Side-chain swaps in an antibody Fv against a Bacteroidota nucleotidyltransferase domain

The surface in question is a helix, the loop leading into it, and a nearby strand with its trailing loop. It belongs to a polymerase beta nucleotidyltransferase domain-containing protein from Bacteroidota. Nothing here is measured experimentally: all structures and binding effects are computed predictions.

Target: MQNEINNKIIDYLIQYNPTRIGLFGSYARNEDKPGSDIDILVDFSDKITLFDLGGIKYDLSEILKRPVDIVSERGLNTRLRDSILKDLKVIF

Starting Fv: VH: EVKLVESGGGLVKPGGSLKLSCAASGFTSSYLGESWVRQTADKRLEWVASILQDGNIVYSGSVKGRFTISRDIARNILYLQMSSLRSEDTAMYYCARLVGPPNRKYYWGQGTLVTVSA VL: DVVVTQTPLSLPVSLGDQASISCRSSQSDVDGFVDADLEWYLQKPGQSPKLLIYKADNRASGVPDRFSGSGSGTDFTLKISRVEAEDLGVYYCFQILEDPFTFGGGTKLEIK

Backbone model:
Amino acid sequence: MQNEINNKIIDYLIQYNPTRIGLFGSYARNEDKPGSDIDILVDFSDKITLFDLGGIKYDLSEILKRPVDIVSERGLNTRLRDSILKDLKVIF
Amino acid sequence: EVKLVESGGGLVKPGGSLKLSCAASGFTSSYLGESWVRQTADKRLEWVASILQDGNIVYSGSVKGRFTISRDIARNILYLQMSSLRSEDTAMYYCARLVGPPNRKYYWGQGTLVTVSA
Amino acid sequence: DVVVTQTPLSLPVSLGDQASISCRSSQSDVDGFVDADLEWYLQKPGQSPKLLIYKADNRASGVPDRFSGSGSGTDFTLKISRVEAEDLGVYYCFQILEDPFTFGGGTKLEIK
């Protein structure tokens, strides 16, 4: 079940040439409630704009039938980066 | 053929309100966002507001709190509700739609003129 | 807010000349969640603006290859290798990093 969701995430994001994809937050800890967000961190090799992230968030939410939050690894500030990376479940 | 048509412009007194519409037709692909951009008589361009594909909305500081961007997805119409209008809001208002990926292309309407004058 | 500054404000040329227009951003993309989307537009008299370049160096569909964009960080350039009559008008750069999105003040490309 989670492998199917992970594969859908990977299969969609490949078009953006990621170097890392990981899960964090409650979903990654198996503590999520029905309908809660799936939090995804992506390290993109290509330039990704605000409009691109909005489109990615929309498309993945439709594919997964759940809300999705996308965070670009490169754009993280130092405080958030350490917290997220500590608990990151790398799937790509 | 793809087409964006603005309407609802006109002459309005300071403090007044006006609602602009942008009807889209002929689009067959998904889009990344929709925007309102205005051009003043001195030819300067100013971004006004955008609504992204995911529904995220952003406003320029000059209109925040006075203007509201919205859309009717089923009817393919973008709106700009303008209130508390000022003379500096006088401009040609364009709507624009960003399509892609893979090939990015902006479609622009012809504009609708808003004049705020006593 | 990110401020973009265009130079020159007016650029007189002869047909066939090379032309170069600069856009400088007050901030780079180092601390944002996303890359800046630095775009170049041409507006001919009586027309709406048309996209030439997106993401600093990608030509939009249907744009001739005499137009090229370059730059990164805070400094960006639009070049036209051989100016033709249909290239005359006002050029704008536009940045999309975070809100608010901002246009440069414009550069009028005109005949000497």
């Amino acid at each position: 079940m989670q492998n199917e969701i992970n594969n859908k995430i990977i299969d969609y994001l490949i078009q953006y040439n990621p170097t890392r994809i990981g899960l964090f937050g409650s979903y990654a800890r198996n503590e999520d409630k029905p309908g809660s967000d799936i939090d995804i961190l992506v390290d993109f090799s290509d330039k990704i704009t605000l409009f691109d992230l909005g489109g990615i968030k929309y498309d993945l939410s439709e594919i997964l039938k759940r809300p999705v939050d996308i965070v670009s690894e490169r754009g993280l500030n130092t405080r958030l980066r350490d917290s997220i990376l500590k608990d990151l479940k790398v799937i790509f | 053929e793809v087409k964006l048509v603005e309407s609802g412009g006109g002459l309005v007194k300071p403090g007044g309100s006006l609602k602009l519409s942008c009807a889209a037709s002929g689009f067959t692909s998904s889009y990344l966002g929709e925007s309102w951009v205005r051009q003043t008589a001195d030819k300067r361009l100013e971004w006004v507001a955008s609504i992204l594909q995911d529904g995220n909305i952003v406003y320029s500081g000059s209109v925040k709190g006075r203007f509201t961007i919205s859309r009717d997805i089923a009817r393919n119409i973008l709106y700009l509700q303008m209130s508390s209008l000022r003379s500096e809001d006088t401009a040609m208002y364009y709507c624009a739609r960003l399509v892609g990926p893979p090939n990015r292309k902006y479609y622009w309407g012809q504009g609708t003129l808003v004049t705020v004058s006593a | 807010d990110v401020v973009v500054t265009q130079t020159p404000l007016s650029l007189p040329v002869s047909l066939g000349d090379q032309a170069s227009i600069s856009c400088r951003s007050s901030q780079s993309d180092v601390d944002g969640f996303v890359d800046a989307d630095l775009e170049w537009y041409l507006q001919k008299p009586g027309q709406s603006p048309k996209l030439l370049i997106y993401k600093a160096d990608n030509r939009a569909s249907g744009v001739p290859d005499r137009f090229s964009g370059s730059g990164s960080g805070t400094d960006f350039t639009l070049k036209i290798s051989r100016v033709e009559a249909e290239d005359l008008g006002v050029y704008y750069c536009f940045q999309i990093l975070e809100d608010p999105f901002t246009f440069g003040g414009g550069t009028k490309l005109e005949i000497k």

Numbering runs sequentially along each chain rather than following an antibody scheme.

Round 1. With heavy-chain D54S/light-chain K55R introduced into the starting design, predicted binding weakens. These swaps remove an acid from CDR-H2 and enlarge a basic residue in CDR-L2. Neither the start nor the variant can be placed reliably on the target, so contacts offer no explanation.

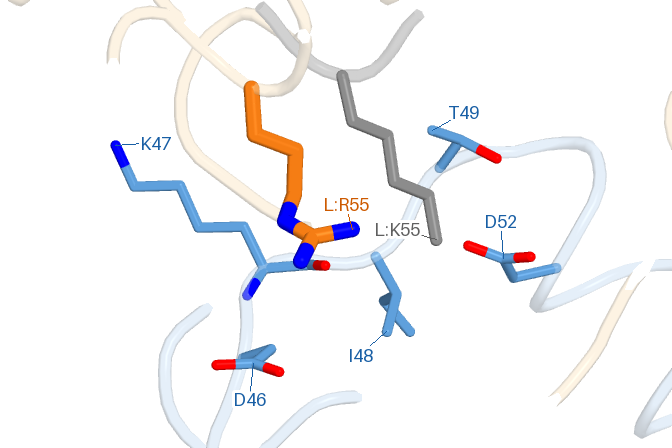
Light-chain K55R near target K47, T49 and D52, with the old side chain gray, the new one orange and target residues blue. Throughout, dashed lines are the polar contacts of just the one model drawn; the discussion ignores those that don't recur across predictions.

Round 2. When light-chain D37S/K55W is applied, contact with the target should weaken. CDR-L1 and CDR-L2 each give up a charge, but the binding position remains too uncertain to say which loss matters.

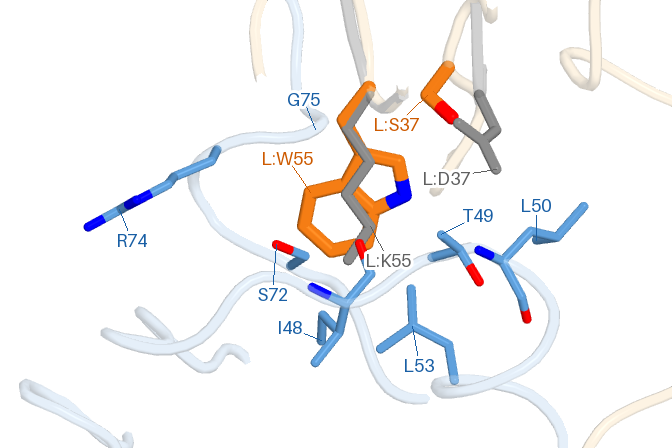
Light-chain D37S/K55W near target T49, L50 and R74, with the old binder laid onto the new pose.

Round 3. The predicted affinity of heavy-chain L32Q/D54W trails that of the start. CDR-H1 becomes more polar and CDR-H2 gains a bulky ring, again with no dependable contacts to interpret.

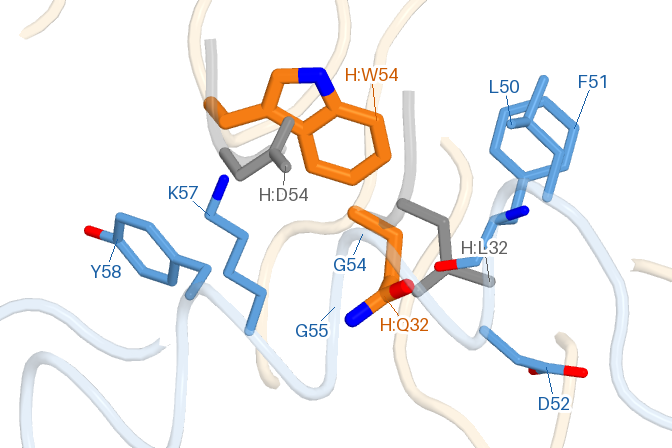
Heavy-chain L32Q/D54W near target F51, G54 and Y58.

Round 4. The heavy-chain D54L/light-chain F101W variant probably binds worse, according to the modelling. Extra hydrophobic bulk in CDR-H2 and CDR-L3 leaves the placement unresolved, and the starting design stays.

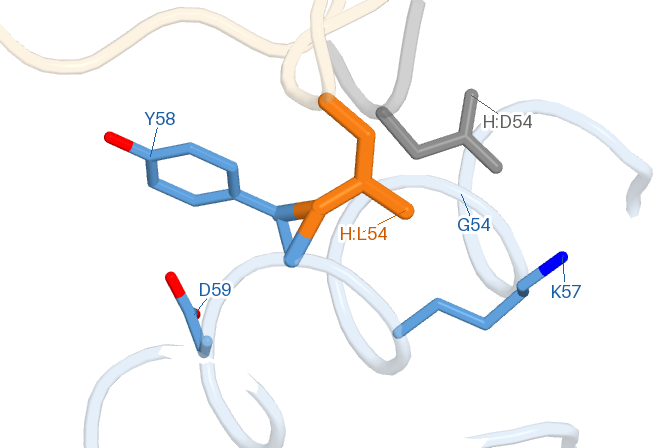
Heavy-chain D54L near target G54, K57 and Y58.

Round 5. Introducing light-chain L38F improves predicted binding greatly, and this becomes the best design so far. The Fv now settles onto the target, although F38 makes no consistent contact with it. The effect is presumably indirect, perhaps with the ring supporting the shape of CDR-L1.

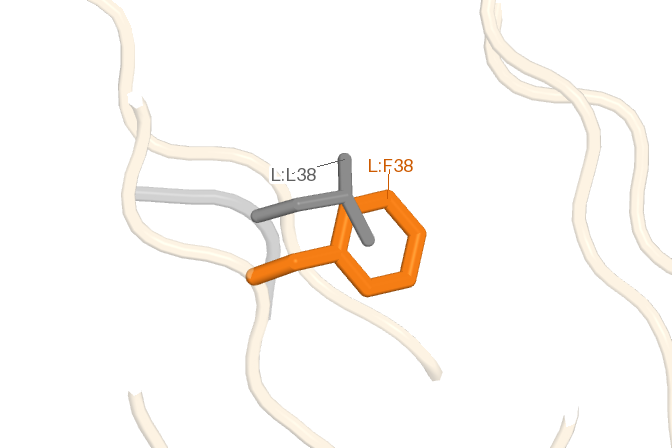
Light-chain L38F, with no target residue close enough to draw.

Round 6. With light-chain F33T, binding should stay about the same. The CDR-L1 phenylalanine lies against target F44, L53, I70, V71 and S72 and makes a backbone hydrogen bond with R74. Threonine only grazes target G75, and light-chain I96 loses target F51. The contacts don't explain why this costs so little, and F33 stays.

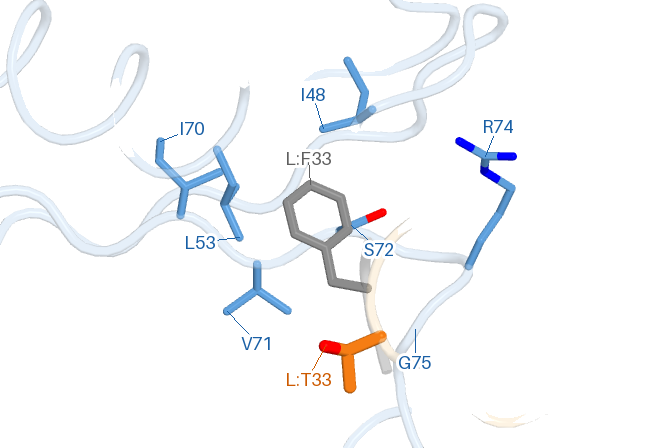
Light-chain F33T near target L53, V71, R74 and G75.

Round 7. Heavy-chain G33Y gives a predicted affinity below that of the best design so far. Tyrosine rests on target F51, which the CDR-H1 glycine only skims. However, heavy-chain L52 loses target L50, heavy-chain Q53 loses target G55, and light-chain F33 trades target I70 for G75. The added bulk seems to disturb neighbouring contacts.

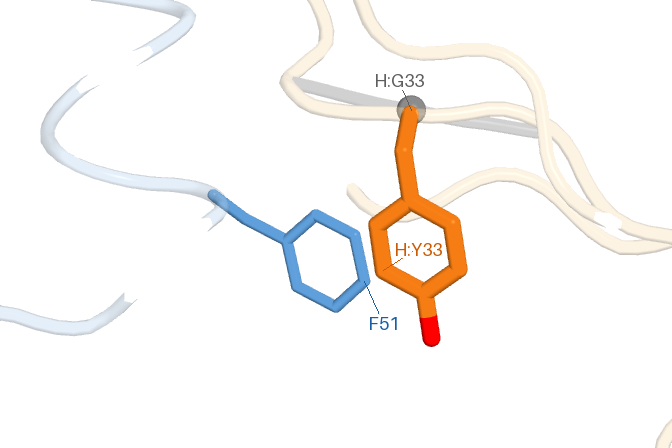
Heavy-chain G33Y beside target F51.

Round 8. The heavy-chain V58F/G100K variant is predicted to bind better, and both swaps carry forward. In CDR-H2, phenylalanine sits against target L50, which valine hardly reaches. In CDR-H3, lysine forms a salt bridge with target D59, where glycine has no lasting contact. Either gain, or both, could outweigh light-chain F33 and V34 losing target I70 and L53, respectively.

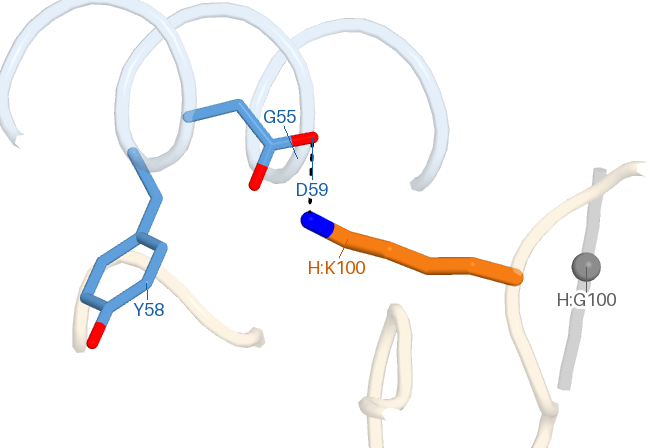
Heavy-chain G100K near target G55, Y58 and D59.

Round 9. Adding heavy-chain K100R/R104Y leaves predicted binding essentially unchanged, so neither is kept. R100 retains the salt bridge with target D59 and adds a hydrogen bond to the backbone of target G55. Y104 gives up arginine's salt bridge with target D52 and only brushes it. The gain and loss may cancel.

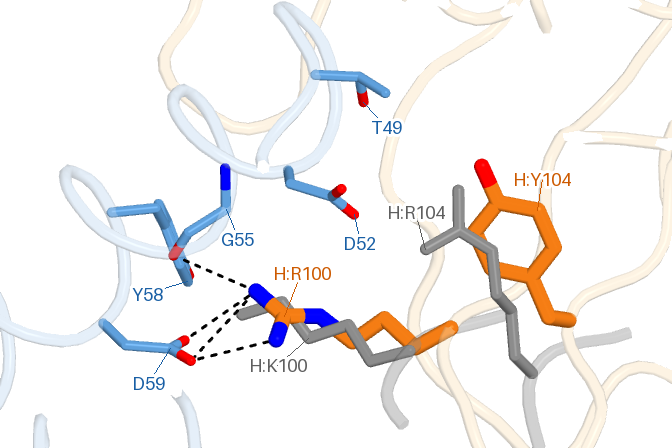
Heavy-chain K100R/R104Y near target D52, G55 and D59.

Round 10. When light-chain D99T is applied, binding should hold roughly level. Neither residue at this CDR-L3 position engages the target consistently, which probably makes its charge unimportant. D99 stays.

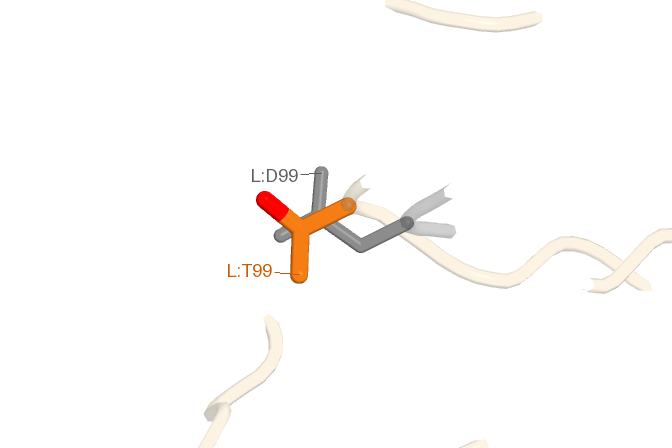
Light-chain D99T, with no target residue within drawing range.

Round 11. The computed affinity of heavy-chain F58Y/P101D exceeds that of the best design so far, and both are kept. Tyrosine covers target L50 as phenylalanine does, while neither proline nor aspartate at heavy-chain 101 holds a target contact. The contacts don't explain the gain or assign it to either swap.

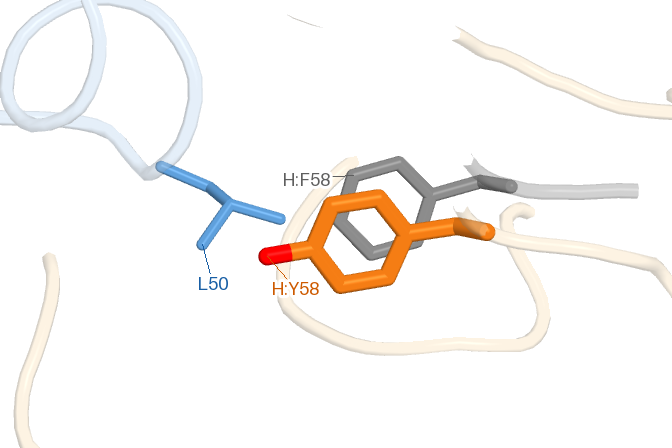
Heavy-chain F58Y beside target L50.

Round 12. The light-chain D37T variant probably binds worse, going by the prediction. Aspartate nestles against target T49, whereas threonine only skims T49 and K47. A backbone hydrogen bond between light-chain K55 and target K47 also disappears, suggesting that D37 helps seat its neighbour on this target loop.

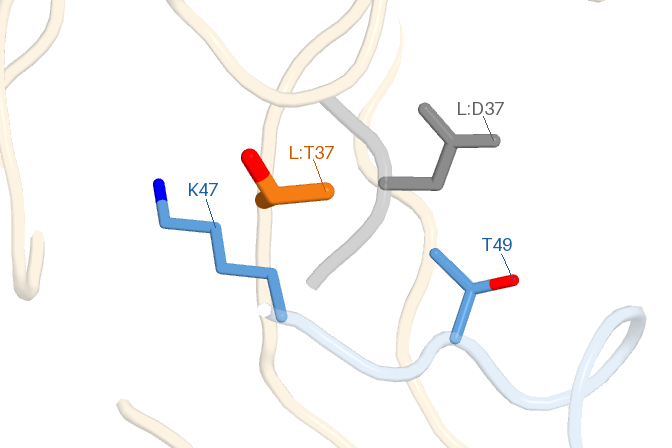
Light-chain D37T near target K47 and T49.

Round 13. When heavy-chain L32P is introduced, predicted binding drops. Proline still meets target F51, as leucine does, but heavy-chain R104 loses its salt bridge with target D52. Proline's constrained backbone may reshape CDR-H1 enough to shift CDR-H3.

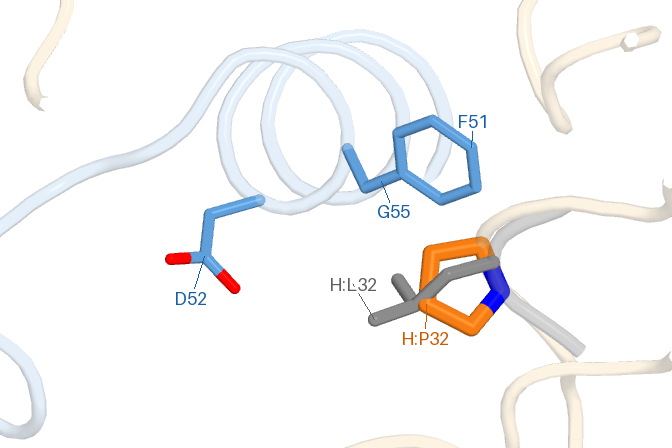
Heavy-chain L32P near target F51, D52 and G55.

Round 14. With heavy-chain D54Y, binding should weaken sharply. Aspartate fits against G54 on the target helix, and with tyrosine the Fv no longer has a reliable placement. Crowding or lost charge could be responsible. Serine, tryptophan and leucine here also fare worse in earlier rounds, albeit with other swaps, so size may not be the whole story.

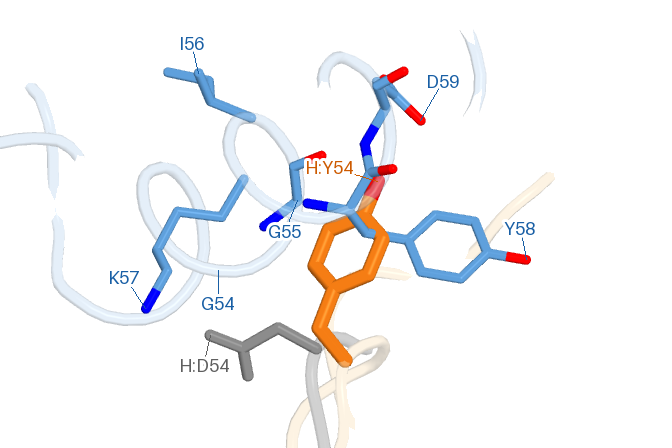
Heavy-chain D54Y near target G54, K57 and Y58, with the variant laid onto the earlier design's pose.

Round 15. The predicted affinity of heavy-chain S35R/L52N falls far below that of the best design so far. R35, like serine, only grazes target F51, and N52 keeps F51 but loses leucine's contact with target L50. Light-chain D57 gains a salt bridge with target K47, but light-chain G32 and V34 lose their backbone hydrogen bonds with target R74, and light-chain F33 leaves target V71. Polar groups probably suit this greasy patch poorly, though the swaps can't be separated.

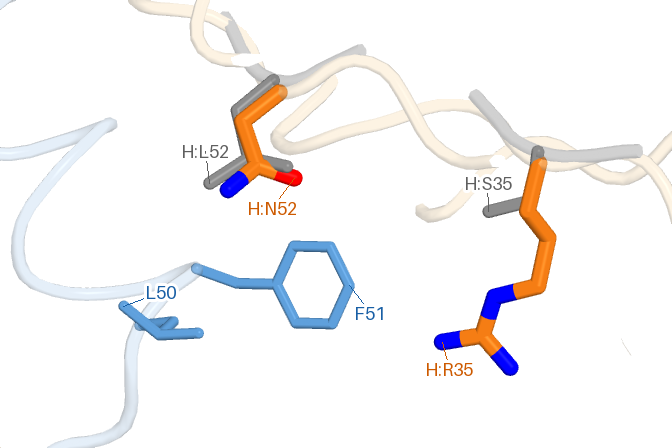
Heavy-chain S35R/L52N near target L50 and F51.

Round 16. The heavy-chain G33D variant is expected to bind much worse. Aspartate presses on target F51 more than glycine does, putting a charge against a nonpolar ring. Light-chain V34 replaces F33 on target L53, and light-chain G32 and V34 again lose their bonds with target R74. Since tyrosine also hurts, there may be little room for a side chain here.

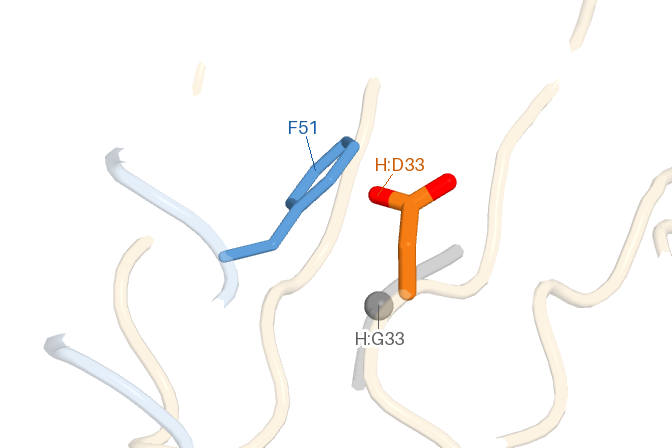
Heavy-chain G33D beside target F51.

Round 17. Introducing heavy-chain L52F/R104Y weakens predicted binding. F52 touches target L50 and F51 just as leucine does. Y104 keeps a hydrogen bond to target T49 and reaches F51, but has only a hydrogen bond to D52 in place of the salt bridge. Heavy-chain Y58, heavy-chain K100 and light-chain F101 lose target L50, D59 and F51, respectively. The new rings may crowd the site, with the lost charge pairs adding to the cost.

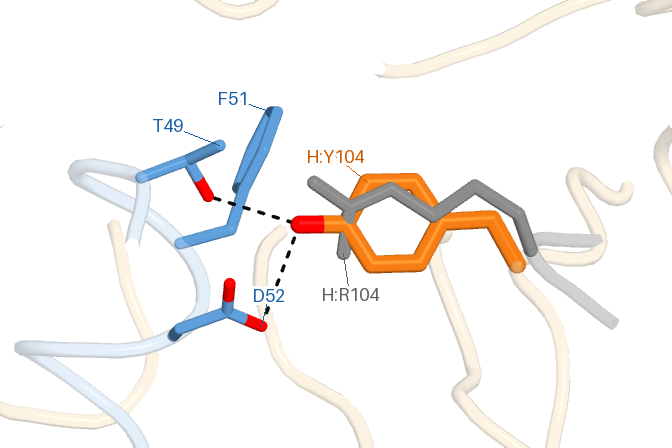
Heavy-chain R104Y near target T49, F51 and D52.

The overall best is the round 11 design, carrying heavy-chain V58Y/G100K/P101D and light-chain L38F. It has a confidently modelled interface and is predicted to bind far better than the start.

Final Fv: VH: EVKLVESGGGLVKPGGSLKLSCAASGFTSSYLGESWVRQTADKRLEWVASILQDGNIYYSGSVKGRFTISRDIARNILYLQMSSLRSEDTAMYYCARLVKDPNRKYYWGQGTLVTVSA VL: DVVVTQTPLSLPVSLGDQASISCRSSQSDVDGFVDADFEWYLQKPGQSPKLLIYKADNRASGVPDRFSGSGSGTDFTLKISRVEAEDLGVYYCFQILEDPFTFGGGTKLEIK

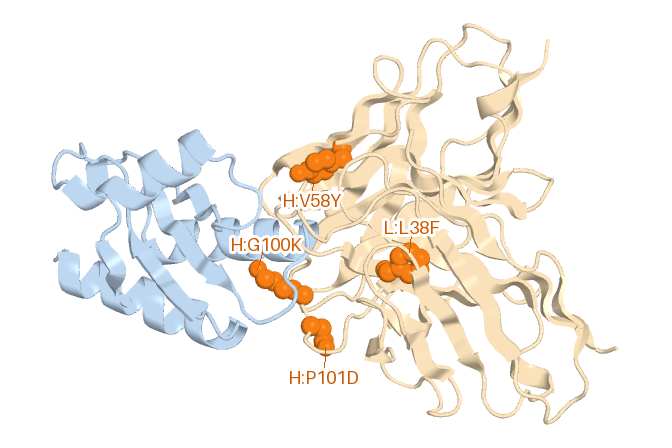
The final complex, with the target pale blue, the binder pale orange and side chains that differ from the start as orange spheres.

The predictions favor hydrophobic cover for target L50 and F51, supplied by heavy-chain L32, L52, Y58 and L98 and light-chain V34, I96 and F101. Around that patch they favor complementary charges: lysine or arginine at heavy-chain 100 for target D59, heavy-chain R104 and light-chain K55 for target D52, and light-chain D35 for target R74.

They also favor preserving CDR-L1, with backbone hydrogen bonds from G32 and V34 to target R74 and from D35 to target I48, aspartate at 37 against target T49, and phenylalanine at 38 as likely indirect support. Light-chain 33 and 99 tolerate threonine.

On the heavy chain, the predictions favor keeping glycine at 33 and aspartate at 54, and avoiding proline at 32 and extra charge or polarity beside target L50 and F51. A closer contact with F51 appears not to be worth having if it costs the surrounding ones.